# Shaping a nanobody against an SCP2 domain

The target is an SCP2 domain-containing protein from a Gammaproteobacteria bacterium, and the sequence used may be just one domain of it. The binder is a nanobody of 113 residues. Every structure and binding effect described here is computed, with nothing measured.

Target: MSASERKVAFASPEWVEIATEALEKLVAEHGEEGTAYSVCEAFVDGPAEFADEDGFAAWHFYVDGKNVRVSTGRESNVDIWLQGTYELALSGARVVYTPELLAEWEKNPPKRPDDANMKVEGDVKTLPTYLSELHNILAVQTA

Starting nanobody: EVQLVESGGGVVQPGGSLRLSCVASRITFDDDPIAWYRQTPGNQRDWLATIPGVFGIIYADSVKGRFTVSRDNAKNTVYLQMNSLRPEDTALYYCRDWYSNYWGQGTLVTVSS

Predicted structure:
Amino acid sequence: MSASERKVAFASPEWVEIATEALEKLVAEHGEEGTAYSVCEAFVDGPAEFADEDGFAAWHFYVDGKNVRVSTGRESNVDIWLQGTYELALSGARVVYTPELLAEWEKNPPKRPDDANMKVEGDVKTLPTYLSELHNILAVQTA
Amino acid sequence: EVQLVESGGGVVQPGGSLRLSCVASRITFDDDPIAWYRQTPGNQRDWLATIPGVFGIIYADSVKGRFTVSRDNAKNTVYLQMNSLRPEDTALYYCRDWYSNYWGQGTLVTVSS
Repeated sequence: MSASERKVAFASPEWVEIATEALEKLVAEHGEEGTAYSVCEAFVDGPAEFADEDGFAAWHFYVDGKNVRVSTGRESNVDIWLQGTYELALSGARVVYTPELLAEWEKNPPKRPDDANMKVEGDVKTLPTYLSELHNILAVQTA
Repeated sequence: EVQLVESGGGVVQPGGSLRLSCVASRITFDDDPIAWYRQTPGNQRDWLATIPGVFGIIYADSVKGRFTVSRDNAKNTVYLQMNSLRPEDTALYYCRDWYSNYWGQGTLVTVSS
């Protein structure tokens, strides 16, 4: 096994544990009292091992100040709902974005994925900018 | 191919703020990765920030903490909020959809005292 990084299945319960730890660190460092938000990410056609009865692999979280609560599964009572097809979302979720990769993509743009299940509900502008660091942290451990 | 139009540039004093806009002509824009760049005469475009999805905004070290990207899908608009501007931020600013080879004319930002 590689000593540098272990990879876990995207949106699996183990992945959600890793995501919880990353989110807790970001919120502990950057969270602000009086700020609260909630997000659900739901992926259609998830692996049967951890998808729910409707085929969704999902997780959701609530942040209130420096307090974080994370759960697996779908939750509609959130500020932001993010939805996509599991396999298409996975292809992006495992990409570590670096200046070098982005420079290469400028020369050779990737093809646009066609995801009929893509849906965004809520105003993502309300999410704090520190969440921008979450993607790369998780991508290095995502399979 | 998505075509994005930049606006909001102008002249500002050091320490000031500006918000740039990047507007798509059509509502097919949702969740495309959008990147911001800037260019000074005689130089290649410098990458500044990318919003590759709903999460995950990645900033160049030179602008991290001062620039913020956001997206308003209802308006087909991505914004670049620039704070604590410095003379070295003077440049022509561009946005681009990752899946497009289109470059607009850009919007000029001049930071001078």

Residues are numbered sequentially along each chain, without an antibody numbering scheme.

In the starting model, the nanobody's CDR2 loop sets F55 among the target's V39, E41, F61, L82 and L127, while P52 and I58 rest on the target's Y97. From CDR3, W98 meets the target's Y97, L102 and W105, and Y99 lies along its loop from P110 to P113. The binder's D32 and D97 form salt bridges with the target's R112. Each candidate is built on the running best, initially this design, and compared with it.

## The CDR3 loop and the CDR2 turn

For the Y99E variant, predicted affinity falls relative to the running best. The binder's tyrosine lies against the target's P110, K111, R112 and P113, but with glutamate the complex cannot be modelled reliably. An acid might seem suited to lysine and arginine, yet this loop probably favors a ring that can cover its prolines and the carbon stems of its basic residues.

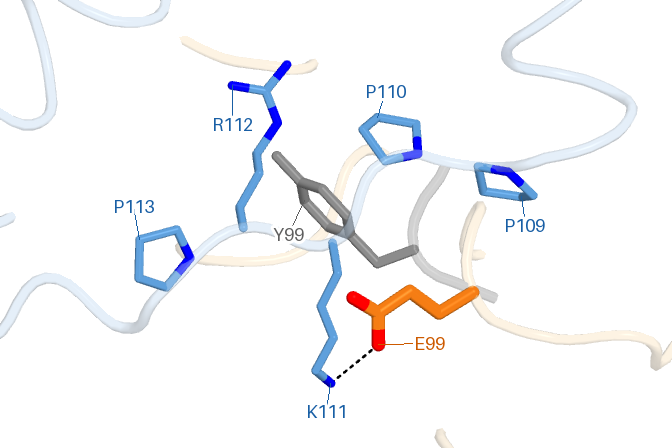
Y99E beside the target's P109 to P113, with the old side chain gray, the new one orange and target residues blue. Here and below, any dashes link polar atoms that lie close in one sampled model; a bond that most other predictions lack is treated as absent in the text.

The change G56V brings a predicted gain in affinity. Glycine only grazes the target's L131, S132 and H135, whereas valine rests against H135, plausibly filling spare room. Nearby, the binder's I58 gains contact with the target's L102, though I57 loses its backbone hydrogen bond to the target's S132. This candidate becomes the running best.

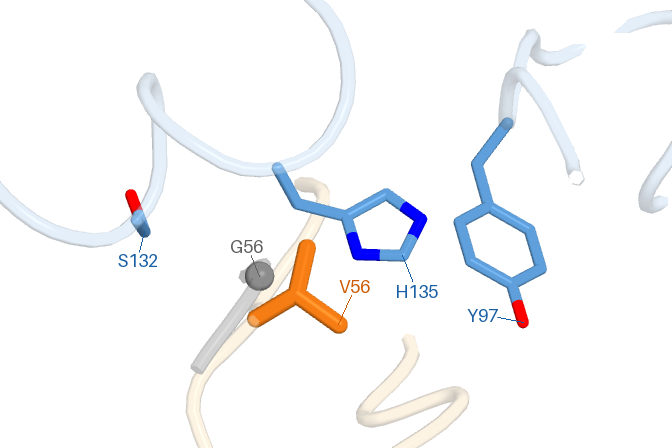
G56V with the target's Y97, S132 and H135.

Honestly, the F55G and R96G double mutant looks like a large step backward in predicted binding. No dependable pose emerges. In the running best, F55 sits in a greasy pocket formed by the target's V39, I80, L82, V124 and L127, while R96 only brushes the target's E106. Emptying the pocket is the likelier cause, although the changes are not separated and both glycines could loosen their loops.

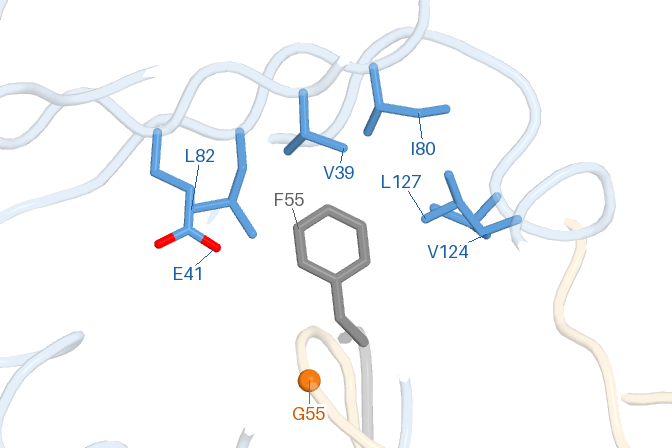
F55G laid onto the earlier design's pose, with the target's V39, E41, I80, L82, V124 and L127.

For predicted binding to the target, S100T is about neutral. Neither serine nor threonine holds a steady contact from this CDR3 position, so the added methyl group seems to have little to act on. The running best keeps its serine.

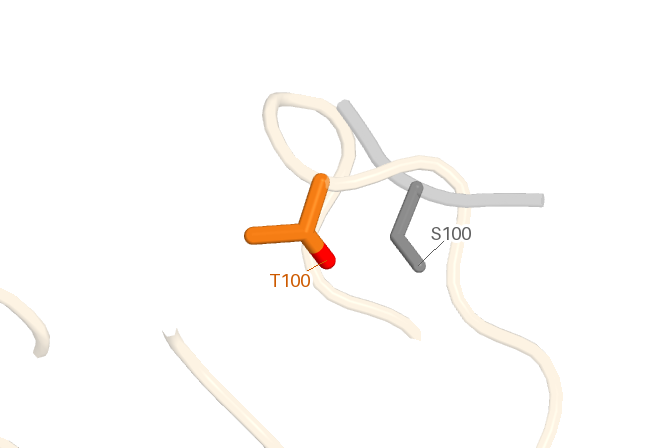
S100T, with no target residue close enough to be drawn.

## The pocket rim and the base of CDR3

Against the running best, the variant carrying V54Y, R96M and Y99N loses heavily on predicted affinity. Its placement on the target is uncertain. Beforehand, the binder's V54 fits against the target's L82 and V120, R96 skims E106, and Y99 covers K111 and R112. A tyrosine at 54 may crowd the pocket rim and an asparagine at 99 may uncover the loop, but this candidate cannot apportion the blame.

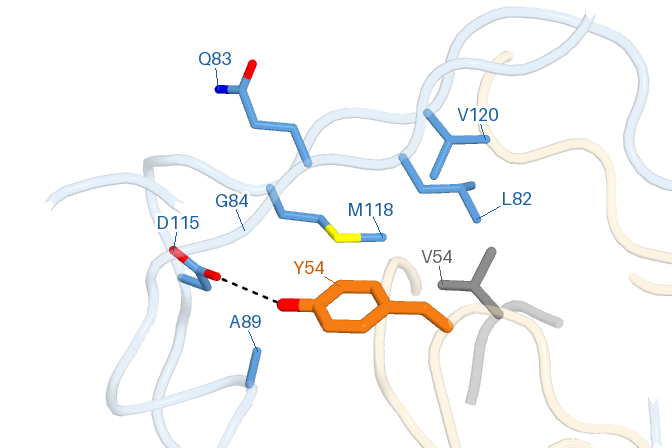
V54Y with target residues including L82, M118 and V120.

For the variant with T50N and D97N, predicted affinity falls steeply. Binder position 50 touches the target's L102 before and after, and position 97 has no steady partner in either model. The whole pose shifts, however, pulling the binder's D30, D31 and V54 off the target's V120, M118 and L82. Asparagine is a more polar neighbor for leucine, and either change might disturb the loops, but the local contacts do not explain so large a loss.

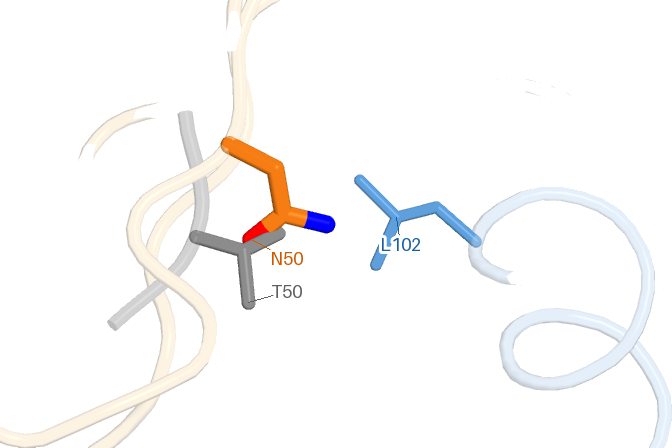
T50N with the target's L102.

The change R96Y leaves predicted affinity about level. Tyrosine leans on the target's E106, which arginine only brushes, and the binder's W98 gains contact with the target's P110. Meanwhile D30 loses its hydrogen bond to the backbone of the target's V120, and V54 leaves L82. These effects may cancel, and a positive charge at 96 appears dispensable. The change is not carried forward.

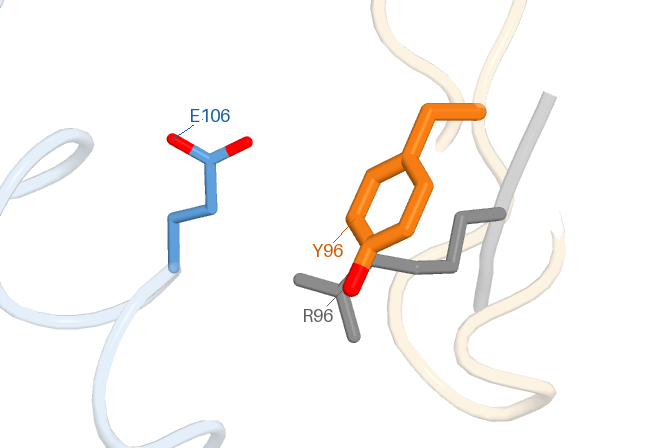
R96Y with the target's E106.

The F55E and W98K mutant looks like a major setback in predicted binding. The model finds no trustworthy way to seat it. The binder's F55 fills the nonpolar pocket, and W98 rests on the target's helical L102 and W105. Both changes put a charge where an aromatic ring was, and stripping water from a charge is costly, so either could be responsible.

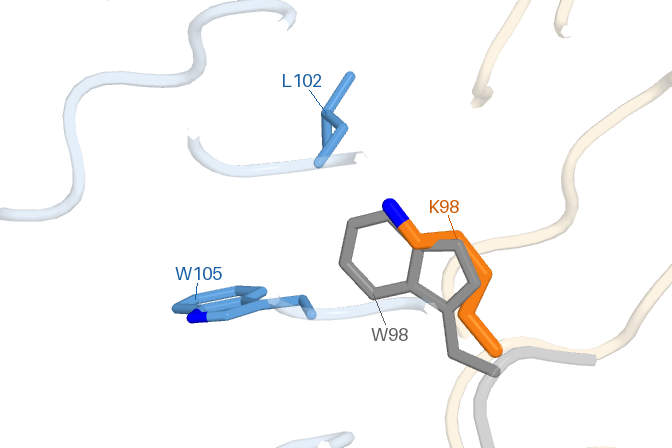
W98K laid onto the earlier design's pose, with the target's L102 and W105.

## CDR1 and the flanking contacts

For predicted binding, D31E together with V56L is strongly detrimental. The binder's D31 lies against the target's M118 and hydrogen bonds to its backbone, while the longer glutamate only grazes A116 and M118. Leucine at 56 keeps the contact with the target's H135, but the binder's Y37 and T50 lose E106 and L102. Although each change adds just one carbon, the extra length at either site may unsettle the fit.

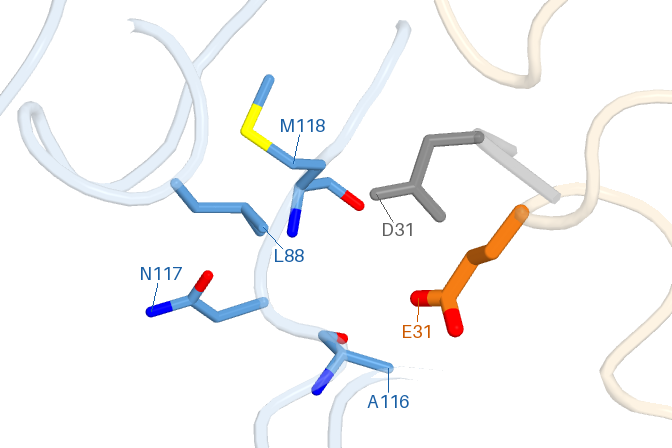
D31E with the target's L88, A116, N117 and M118.

Against the running best, Y99N on its own loses on predicted affinity. Asparagine finds no steady partner where tyrosine covers the target's K111 and R112, and the salt bridge from the binder's D32 to R112 also disappears. With both glutamate and asparagine faring worse here, the broad ring seems to be what this loop rewards.

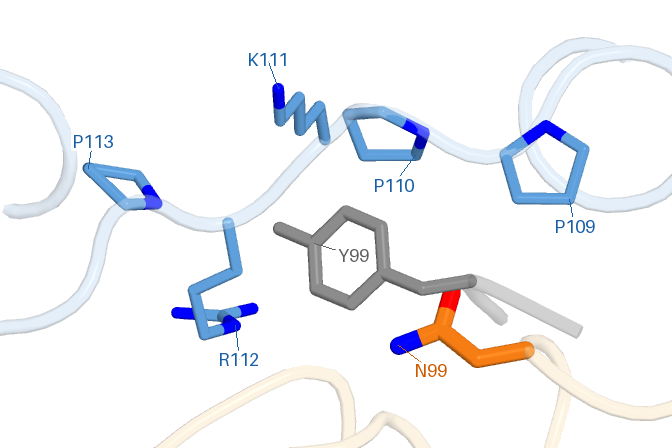
Y99N with the target's P109 to P113.

For the variant with I57L and D97Q, predicted affinity falls. Both isoleucine and leucine at 57 make only glancing contact with the target's S132, and position 97 stays unengaged. Elsewhere, the binder's F55 gains contacts with the target's L131, L134 and H135, while D30, D31 and V54 lose theirs around M118 and V120. The effect seems indirect, since the contacts at the changed positions offer no explanation.

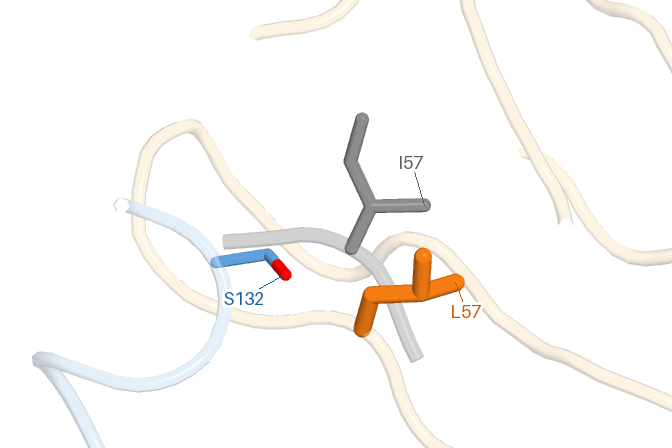
I57L with the target's S132.

The change I58K brings a large predicted loss in affinity. Isoleucine nestles against the target's Y97 and L102, and with lysine no convincing bound pose remains. Because this change comes alone, it is good evidence that the patch favors a hydrophobic side chain over a charged one.

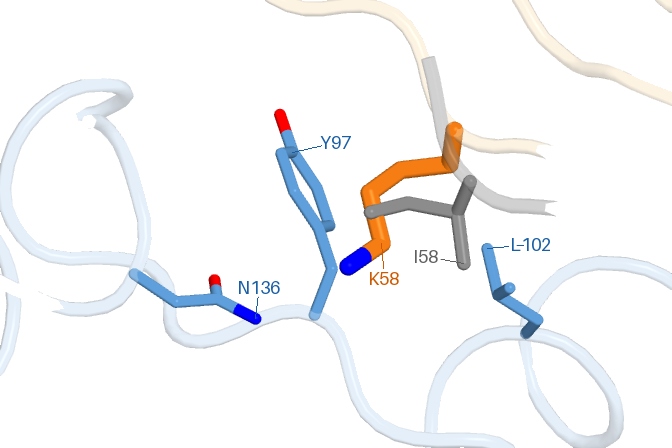
I58K with the target's Y97, L102 and N136.

## CDR2 around the target's Y97 and the pocket

Honestly, the mutant combining T28D, D31N and P52L looks like an improvement in predicted binding. In CDR1, position 28 trades contact with the target's N117 for a faint approach to R112, and N31 only skims M118 and V120, giving up the hydrogen bond that aspartate makes. In CDR2, leucine takes over proline's contact with the target's Y97, while the binder's F55, I57 and T68 gain contacts with L131, S132 and T129. Since the CDR1 contacts thin out, a better seating of CDR2 is a plausible explanation, though no single change can be credited. All three enter the running best.

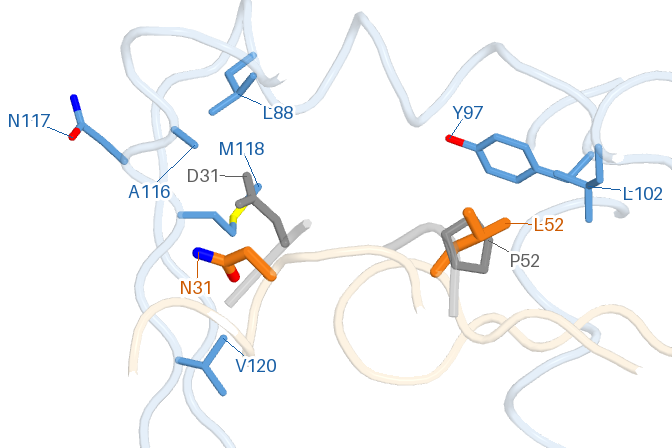
D31N and P52L with target residues including Y97, L102, M118 and V120.

For predicted binding to the target, V56Y is detrimental. Tyrosine touches the target's H135 just as valine does. The binder's I57 exchanges its close fit against the target's S132 for a backbone hydrogen bond, and I58 loses the target's P99. Alongside the glycine and leucine results, this suggests that position 56 suits a compact side chain, with extra bulk displacing its neighbors.

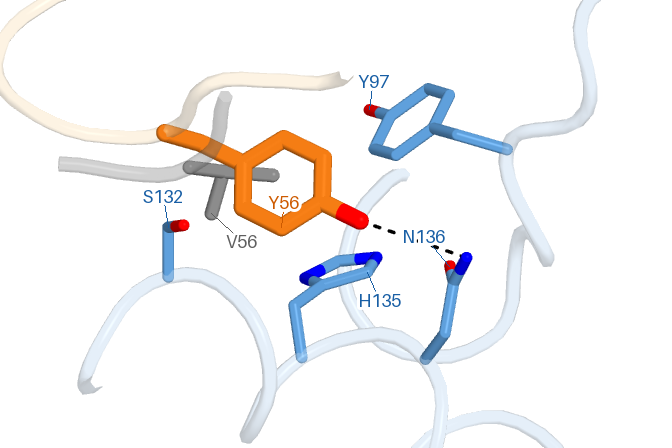
V56Y with the target's Y97, S132, H135 and N136.

Against the running best, the variant with F55Y and I58L wins on predicted affinity. Tyrosine keeps phenylalanine's contacts with the target's L127 and L131, adds L82 and L134, and hydrogen bonds to E41. The pocket thus offers a nonpolar wall for the ring and a polar partner for its hydroxyl. Leucine at 58 retains the target's Y97, P99 and L102 and also reaches T98. A close approach of like charges, between the binder's D72 and the target's D123, disappears too. Either change could supply the gain, and both are carried forward.

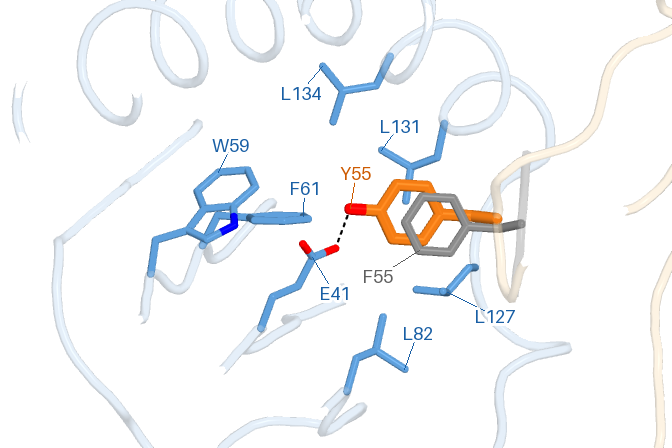
F55Y with target residues including E41, L82, L127, L131 and L134.

For the variant with L52I and I57R, predicted affinity falls. In the running best, L52 spans the target's Y97 and L102, but isoleucine reaches only Y97. Arginine at 57 makes a backbone hydrogen bond to the target's S132 in place of isoleucine's snug contact. The binder's V54 and Y55 both leave the target's L82, and L58 leaves P99, suggesting that one or both changes loosen the seating of CDR2.

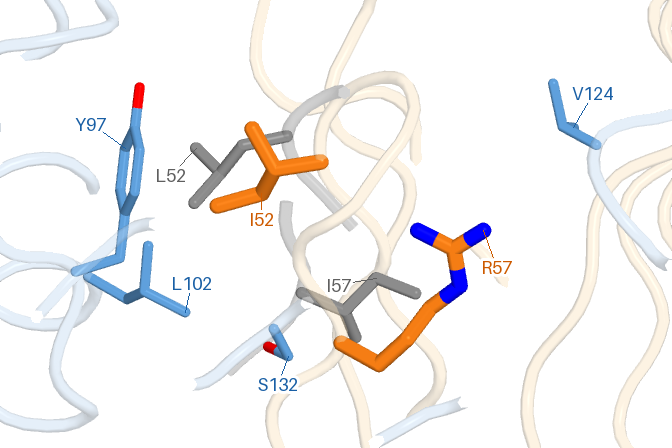
L52I and I57R with the target's Y97, L102, V124 and S132.

## The whole interface

The best design overall carries T28D, D31N, P52L, F55Y, G56V and I58L. Its interface is modelled with confidence, and its predicted binding is far better than that of the starting design.

Final nanobody: EVQLVESGGGVVQPGGSLRLSCVASRIDFDNDPIAWYRQTPGNQRDWLATILGVYVILYADSVKGRFTVSRDNAKNTVYLQMNSLRPEDTALYYCRDWYSNYWGQGTLVTVSS

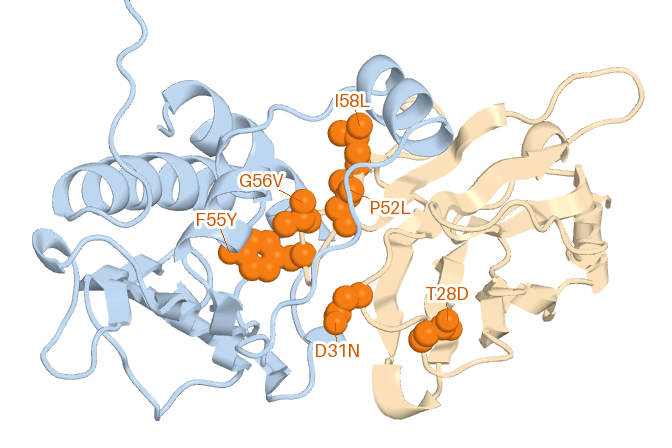
The final complex, with the target pale blue, the binder pale orange and side chains that differ from the start as orange spheres.

The predictions favor a largely hydrophobic CDR2 as the heart of the interface. Binder position 55 suits an aromatic ring among the target's L82, L127, L131 and L134, with tyrosine able to reach E41. Compact valines at 54 and 56 fit the pocket rim and the target's H135, while isoleucine at 57 rests on S132. Leucines at 52 and 58 cover the target's Y97 and L102.

In CDR3, the favored designs keep W98 against the target's L102 and W105, and Y99 along its proline-rich loop. At the edges, the binder's D32 pairs with the target's R112, and Y37 hydrogen bonds to E106. Binder positions 96 and 100 each tolerate the one substitution tried alone.

The predictions argue against a charge at 58, smaller polar residues at 99 and bulk at 56. Less directly, because the changes come in combinations, they also discourage removing the rings at 55 and 98, enlarging 54, or replacing T50, I57 or D97.